User: The target is recombination-associated protein RdgC from a Myxococcales bacterium, possibly just one domain: MGAFQGGLTFRRYTVEGELPKDFRDRFHQGITKYTFRPIDPGGEEERALGWADALFPLEPEIFQERYRFDEYIVLSLRIDTLSVPGSLLKLYTEAECKRYMAEHQKETMNRYEKAEAKERVKLELRRKLLPGIKVIDMVWNLTEGQVRFFASAEKINMEFMELFEQTFELQLIPDSPFTAGLFGGPVLSEALKERLERVEPTVFVDADVMAAAMTEV
The starting minibinder is: SIEELFEVRQQARNATSDAERIALLDKNLDRFEAEYDDFVEGSDDEEERDLYRVFFFFLKHVRDYLKQ

Modelled complex:
Amino acid sequence: MGAFQGGLTFRRYTVEGELPKDFRDRFHQGITKYTFRPIDPGGEEERALGWADALFPLEPEIFQERYRFDEYIVLSLRIDTLSVPGSLLKLYTEAECKRYMAEHQKETMNRYEKAEAKERVKLELRRKLLPGIKVIDMVWNLTEGQVRFFASAEKINMEFMELFEQTFELQLIPDSPFTAGLFGGPVLSEALKERLERVEPTVFVDADVMAAAMTEV
Amino acid sequence: SIEELFEVRQQARNATSDAERIALLDKNLDRFEAEYDDFVEGSDDEEERDLYRVFFFFLKHVRDYLKQ
């Protein structure tokens, strides 16, 4: 699937500030600094976001010759979520608690021991799961100072605005109070909305593999 | 249609070599270019026309980059 979420629904922004004379190098340096980096499964992050190539969003490097043409910059925002499903975490935590109690000859576990068991299970599951991936396009017309971002969700638009301002050191102003998340983007035809698709790959770990890895009860 | 542009973008993502990507883009961009004026004249939505143009030229730009 392409990266278009929700069809051609987008929010429009005006870019405030002047482009510096060296904007090509400055923007590329900013984009490189904030290029998407994968979640470390050994850490605690459940969400990561950064810039990605609009055609090849899984590639780790972004090339200026691809994203800039004519008066446009076309990039995507990539958002990965690495979330352990609650039901999976609960099931495997219960198994780990039983293993721990059997190993230590205990009939109960205190709050600290249960929390530690849950964290061990969470880390093991994080190493076995693949993140969910969202890719959301941005189209920036440099000469008109116009940005279109193809998401309607308020949280995602807020994250986008923050990243944009950090990357480019330019401020985004929503074009209308009515389009600033409360009223959505421009009205699009229903046919266009229905023809668009979004892919979020999510992979679950085999329960038997995880049980073997966590305990021998 | 704009949906067809997005389908071609997805096909290009799934291709296994740059030569395959270039061939795919060449074939489809020739067709899109032939249909461009009819689409633009047939659409009542200025935003739709502009977005079609931007993404058409984006794909063309990337095809040209891959040929370098």
Where do they meet?

Advisor: Binder helix 3, helped by helices 1 and 2, covers a largely hydrophobic target surface including F10, L55, F69, V139 and F150, with charged R12, D137 and R148 alongside. All structures and binding outcomes here are computed estimates, not measurements. Each candidate is compared with the parent, the best design so far.

User: Does R13F/L51K reduce affinity?

Advisor: Yes, predicted affinity falls sharply. In the parent, helix 1's R13 hydrogen-bonds to the backbone of target A54 and L55, while helix 3's L51 rests against target F10, R148 and F150. The swaps remove a hydrogen-bond donor and put charge at a greasy site, but no reliable pose emerges to show which matters.

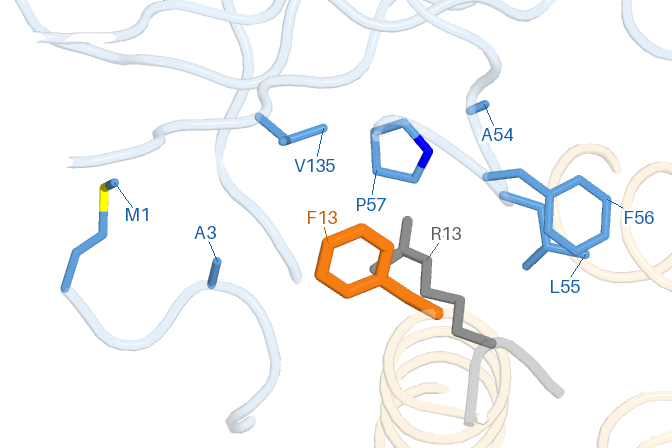
R13F near target A54, L55 and P57, with the old side chain gray, the new orange and target residues blue. Dashes in these pictures mark polar contacts in a single prediction; the text follows the consensus of the predictions, so the two can differ.

User: How does F58M affect binding?

Advisor: Very unfavourably, by prediction. F58, in helix 3, touches target A54, L55, F69 and V74. Methionine keeps only F69 and V74, and the binder repositions.

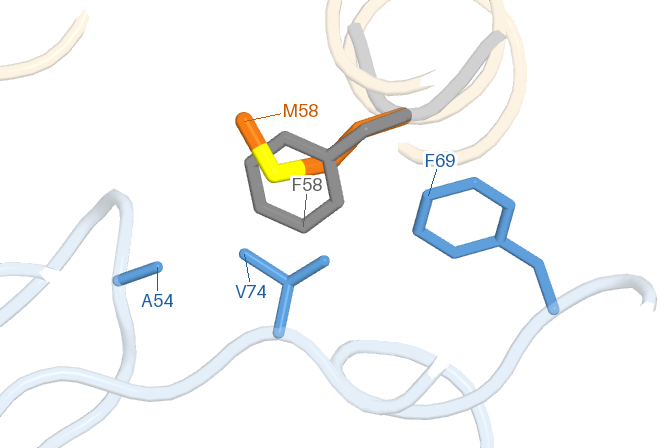
F58M beside target A54, F69 and V74, with the old binder overlaid on the new pose.

User: Briefly: E47N/F55L and binding?

Advisor: They greatly impair modelled binding. In helix 3, E47's salt bridges to target R12 and R148 give way to a hydrogen bond with R12, and leucine loses F55's hold on target V139 and F150. Either loss could be responsible.

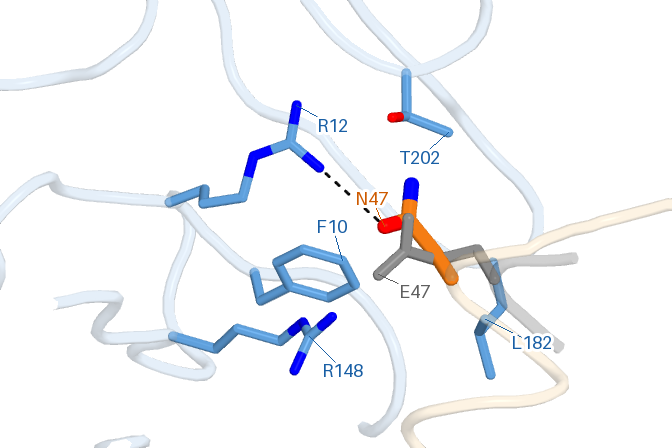
E47N near target F10, R12 and R148.

User: Is binding impaired by F57L?

Advisor: Not at all; it's predicted to improve. Helix 3's F57 only grazes target F69, whereas leucine settles against it, perhaps fitting more easily. The pose adjusts, and binder R53 gains a salt bridge to target E71. This becomes the parent.

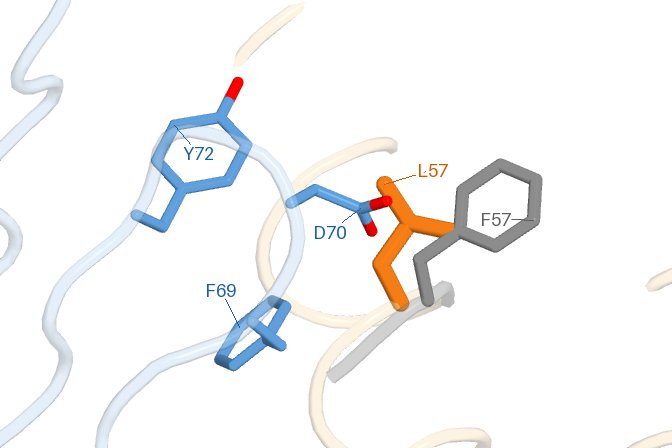
F57L beside target F69, D70 and Y72.

User: Is complex formation favoured or disfavoured by H61I?

Advisor: Strongly disfavoured in the model. Helix 3's H61 hydrogen-bonds to the backbone of target E65 and touches R66 and F69. Isoleucine's side chain cannot hydrogen-bond and keeps only F69, suggesting that a polar anchor matters here.

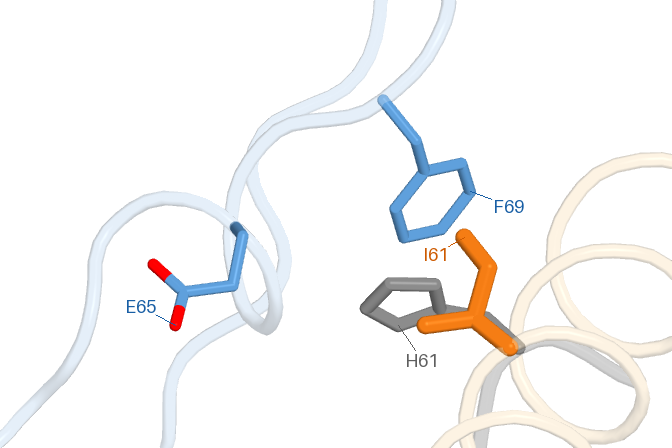
H61I near target E65 and F69, with the old binder overlaid on the new pose.

User: Does L57K reduce affinity?

Advisor: Yes, computed affinity decreases. Lysine still touches target F69 and adds a salt bridge to D70, but the pose moves and binder R53 loses target E71. The new charge pair apparently doesn't compensate.

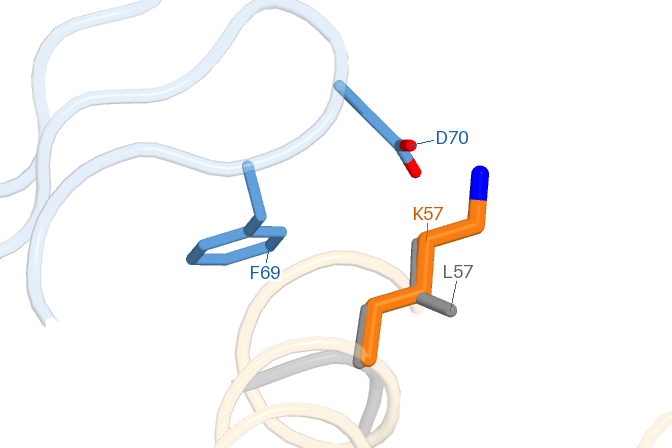
L57K beside target F69 and D70, with the old binder overlaid on the new pose.

User: Characterise the effect of L59I.

Advisor: Unfavourable: predicted binding suffers. Neither side chain makes lasting target contact, yet the pose changes and binder F58 leaves target L55. Beta-branched isoleucine may disturb helix 3's own packing.

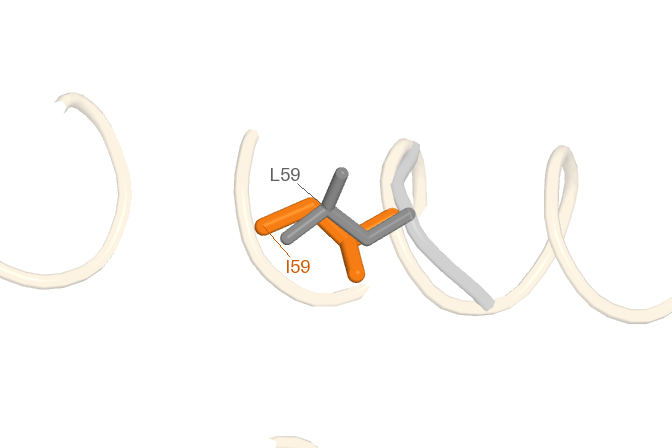
L59I, with no target residue close enough to draw.

User: Briefly: V54F/H61Y and binding?

Advisor: They impair it, by prediction. Helix 3's V54 touches target Y72 and V139, and phenylalanine adds F69 and V74. Tyrosine preserves H61's hydrogen bond to target E65 but loses R66. Binder L51 slips off target F150, so the extra bulk may displace the helix.

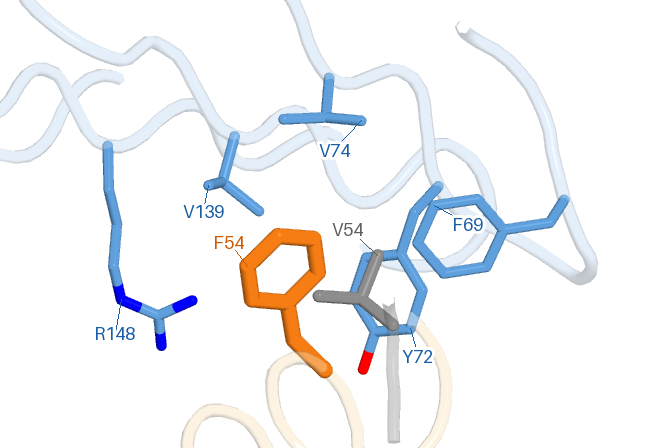
V54F among target F69, Y72, V74 and V139.

User: Is binding impaired by R13K/L51F?

Advisor: Yes, severely in the model. Lysine trades R13's backbone hydrogen bonds for a salt bridge to target D137. Phenylalanine at 51 exchanges target R148 for L188, and binder E47 loses its bridge to R148. Neither swap can be blamed alone.

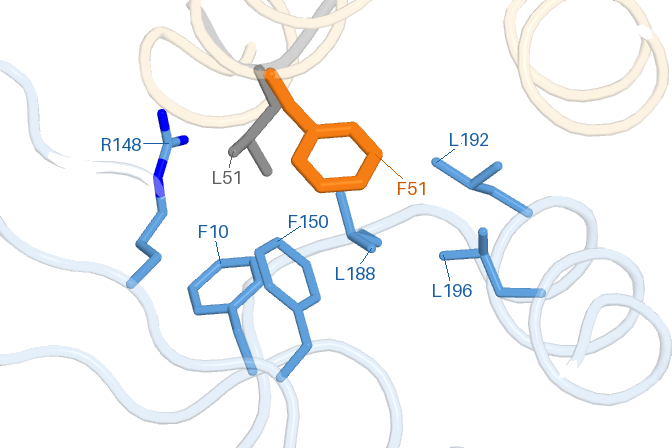
L51F near target F10, F150 and L188, with the old binder overlaid on the new pose.

User: Do L57I/F58V favour or disfavour the complex?

Advisor: They're predicted to disfavour it strongly. Isoleucine keeps target F69, but valine loses target A54 and L55, and binder H61's hydrogen bond disappears. Adjacent beta-branched residues may suit the helix poorly.

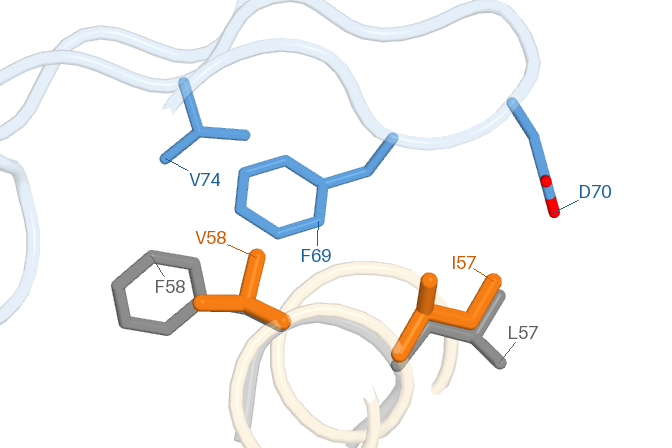
L57I/F58V near target F69, D70 and V74, with the old binder overlaid on the new pose.

User: Does F58N reduce affinity?

Advisor: No, predicted affinity is about steady, and the parent stays. Like methionine and valine, asparagine keeps target F69 and V74 while losing A54 and L55, but here the pose holds. Those lost contacts therefore don't explain the differing outcomes.

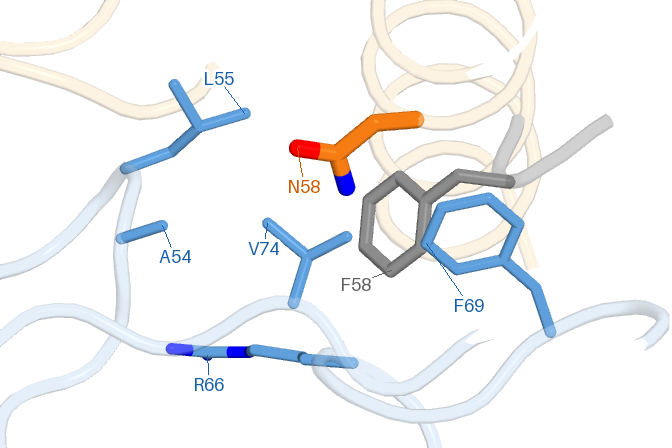
F58N among target A54, L55, F69 and V74.

User: Characterise the effect of A12F/R13Y.

Advisor: Very unfavourable for modelled binding. Helix 1's A12 only brushes target L55 and F56, while phenylalanine presses against both. Tyrosine reaches target T202 and F204 but forfeits R13's backbone hydrogen bonds. The added packing apparently cannot make up for the disturbed pose.

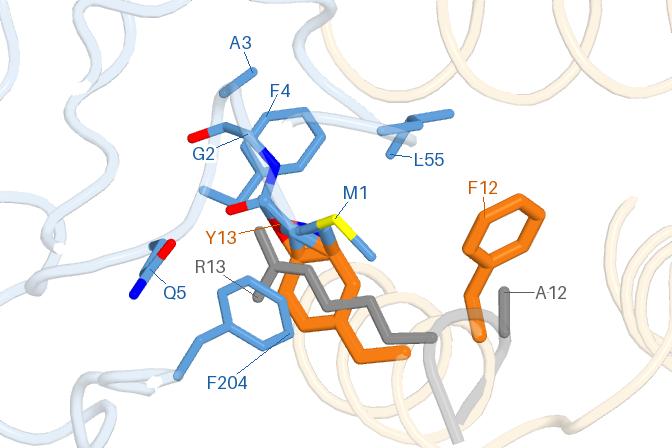
A12F/R13Y near target L55 and F204, with the old binder overlaid on the new pose.

User: Briefly: F55V and binding?

Advisor: It greatly impairs predicted binding. Valine, like leucine earlier, loses target V139 and F150. This swap comes alone, suggesting that the patch needs the ring's reach.

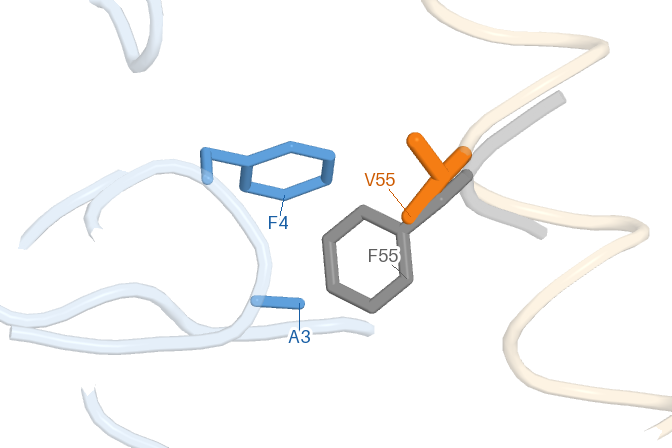
F55V with target A3 and F4, the old binder overlaid on the new pose.

User: Is binding impaired by V54L/Y65Q?

Advisor: Yes, it's predicted to weaken. Leucine retains target Y72 and V139, while glutamine, late in helix 3, keeps target E65 but loses R66. Binder L51 also leaves target F150, as with V54F/H61Y, hinting at crowding around 54.

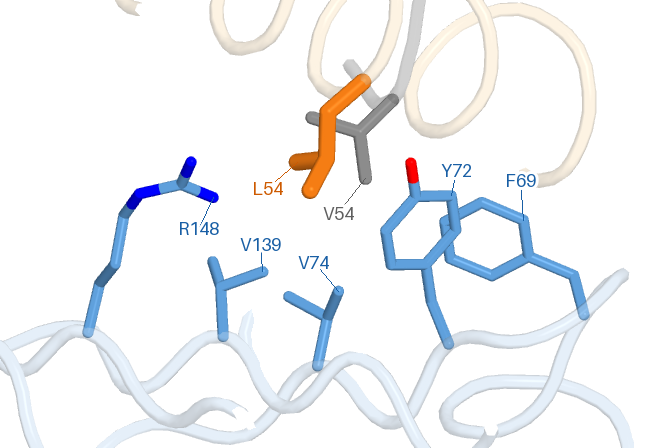
V54L among target Y72, V74 and V139.

User: Is complex formation favoured by R21L?

Advisor: No, the model disfavours it. Both side chains reach from helix 2 to target F56. Arginine can offer an aromatic ring a cation–π interaction, but the contacts leave the cause unclear.

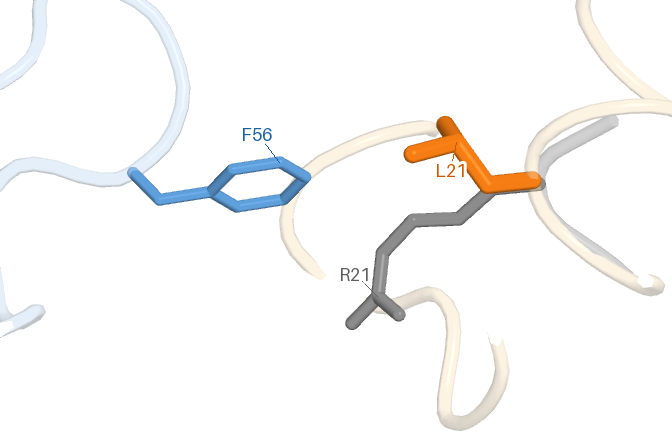
R21L beside target F56.

User: Does D45E/L51I reduce affinity?

Advisor: No, predicted affinity increases. Loop position 45 makes no lasting target contact either way. Isoleucine keeps target F10, R148 and F150 and adds L182, plausibly a snugger hydrophobic fit, though neither swap is isolated. Both carry forward into the new parent.

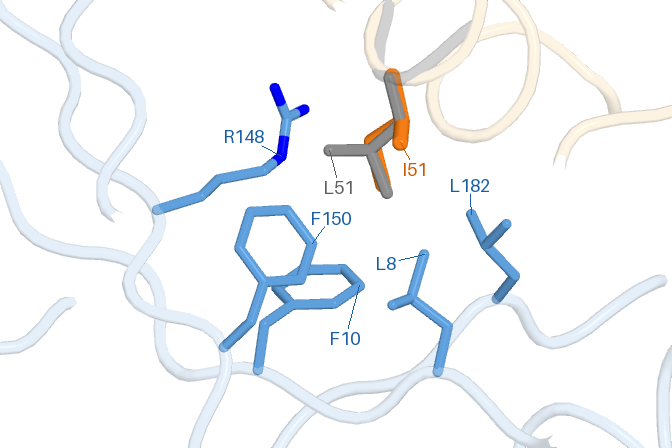
L51I among target F10, R148, F150 and L182.

User: Characterise the effect of E45D/L57F.

Advisor: Unfavourable: computed binding suffers. Aspartate merely skims target L182, and phenylalanine loosens leucine's contact with target F69. That agrees with the earlier F57L result, though 45 may contribute.

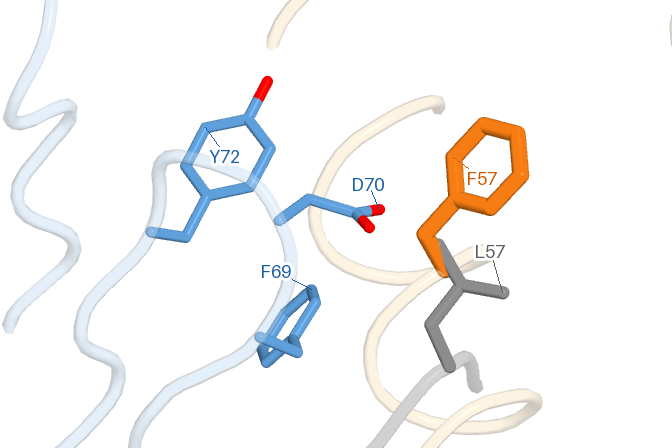
L57F beside target F69, D70 and Y72.

User: Briefly: E4Y/E45D and binding?

Advisor: They impair it, by prediction. Neither helix 1's position 4 nor position 45 holds the target, before or after. The pose nevertheless moves, separating binder I51 from target L182 and binder R53 from target E71. The contacts don't reveal why.

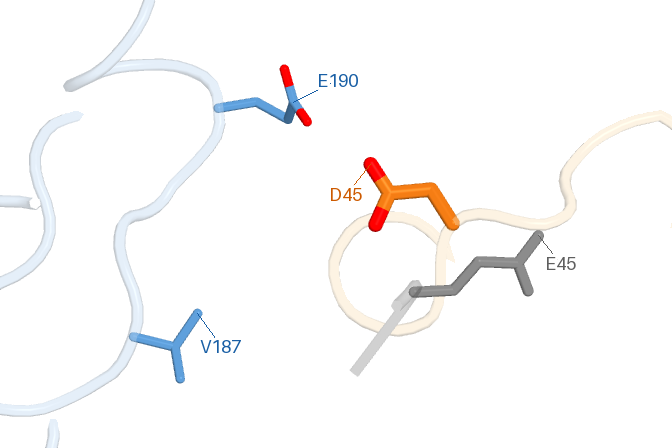
E45D near target V187 and E190.

User: Which design is best overall?

Advisor: The one carrying D45E/L51I/F57L, predicted to bind far better than the start: SIEELFEVRQQARNATSDAERIALLDKNLDRFEAEYDDFVEGSDEEEERDIYRVFFLFLKHVRDYLKQ

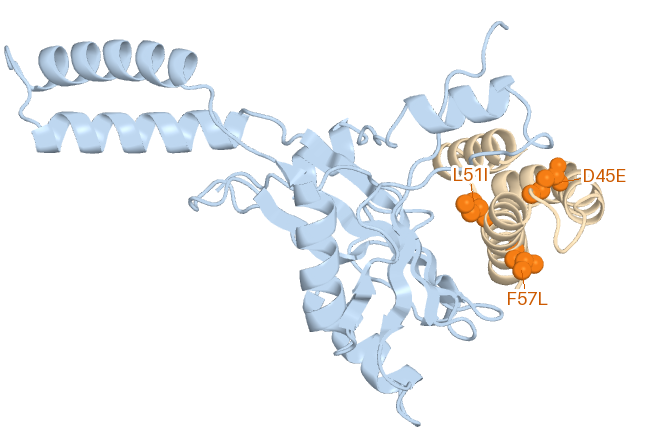
The final complex, target pale blue and binder pale orange, with changed side chains as orange spheres.

User: What does this target want from a binder?

Advisor: The predictions favour a closely fitted hydrophobic face on helix 3: I51 against target F10, F150 and L182, small V54 against target Y72 and V139, aromatic F55 against target V139 and F150, and L57 against target F69. Binder position 58 accepts phenylalanine or asparagine, but methionine fares badly.

Around that face, they favour keeping binder H61 and R13 for hydrogen bonds to the target's backbone, E47 and R53 for salt bridges, and R21 against target F56. Evidence for R13, E47 and E45 comes only from paired swaps, and R53 is never varied.

They argue against shrinking binder 55, making 61 aliphatic, putting lysine at 57 and, less certainly, enlarging 51 or 54. Extra contacts often accompany weaker predicted binding when the pose moves, and even residues off the interface, such as binder L59, can matter.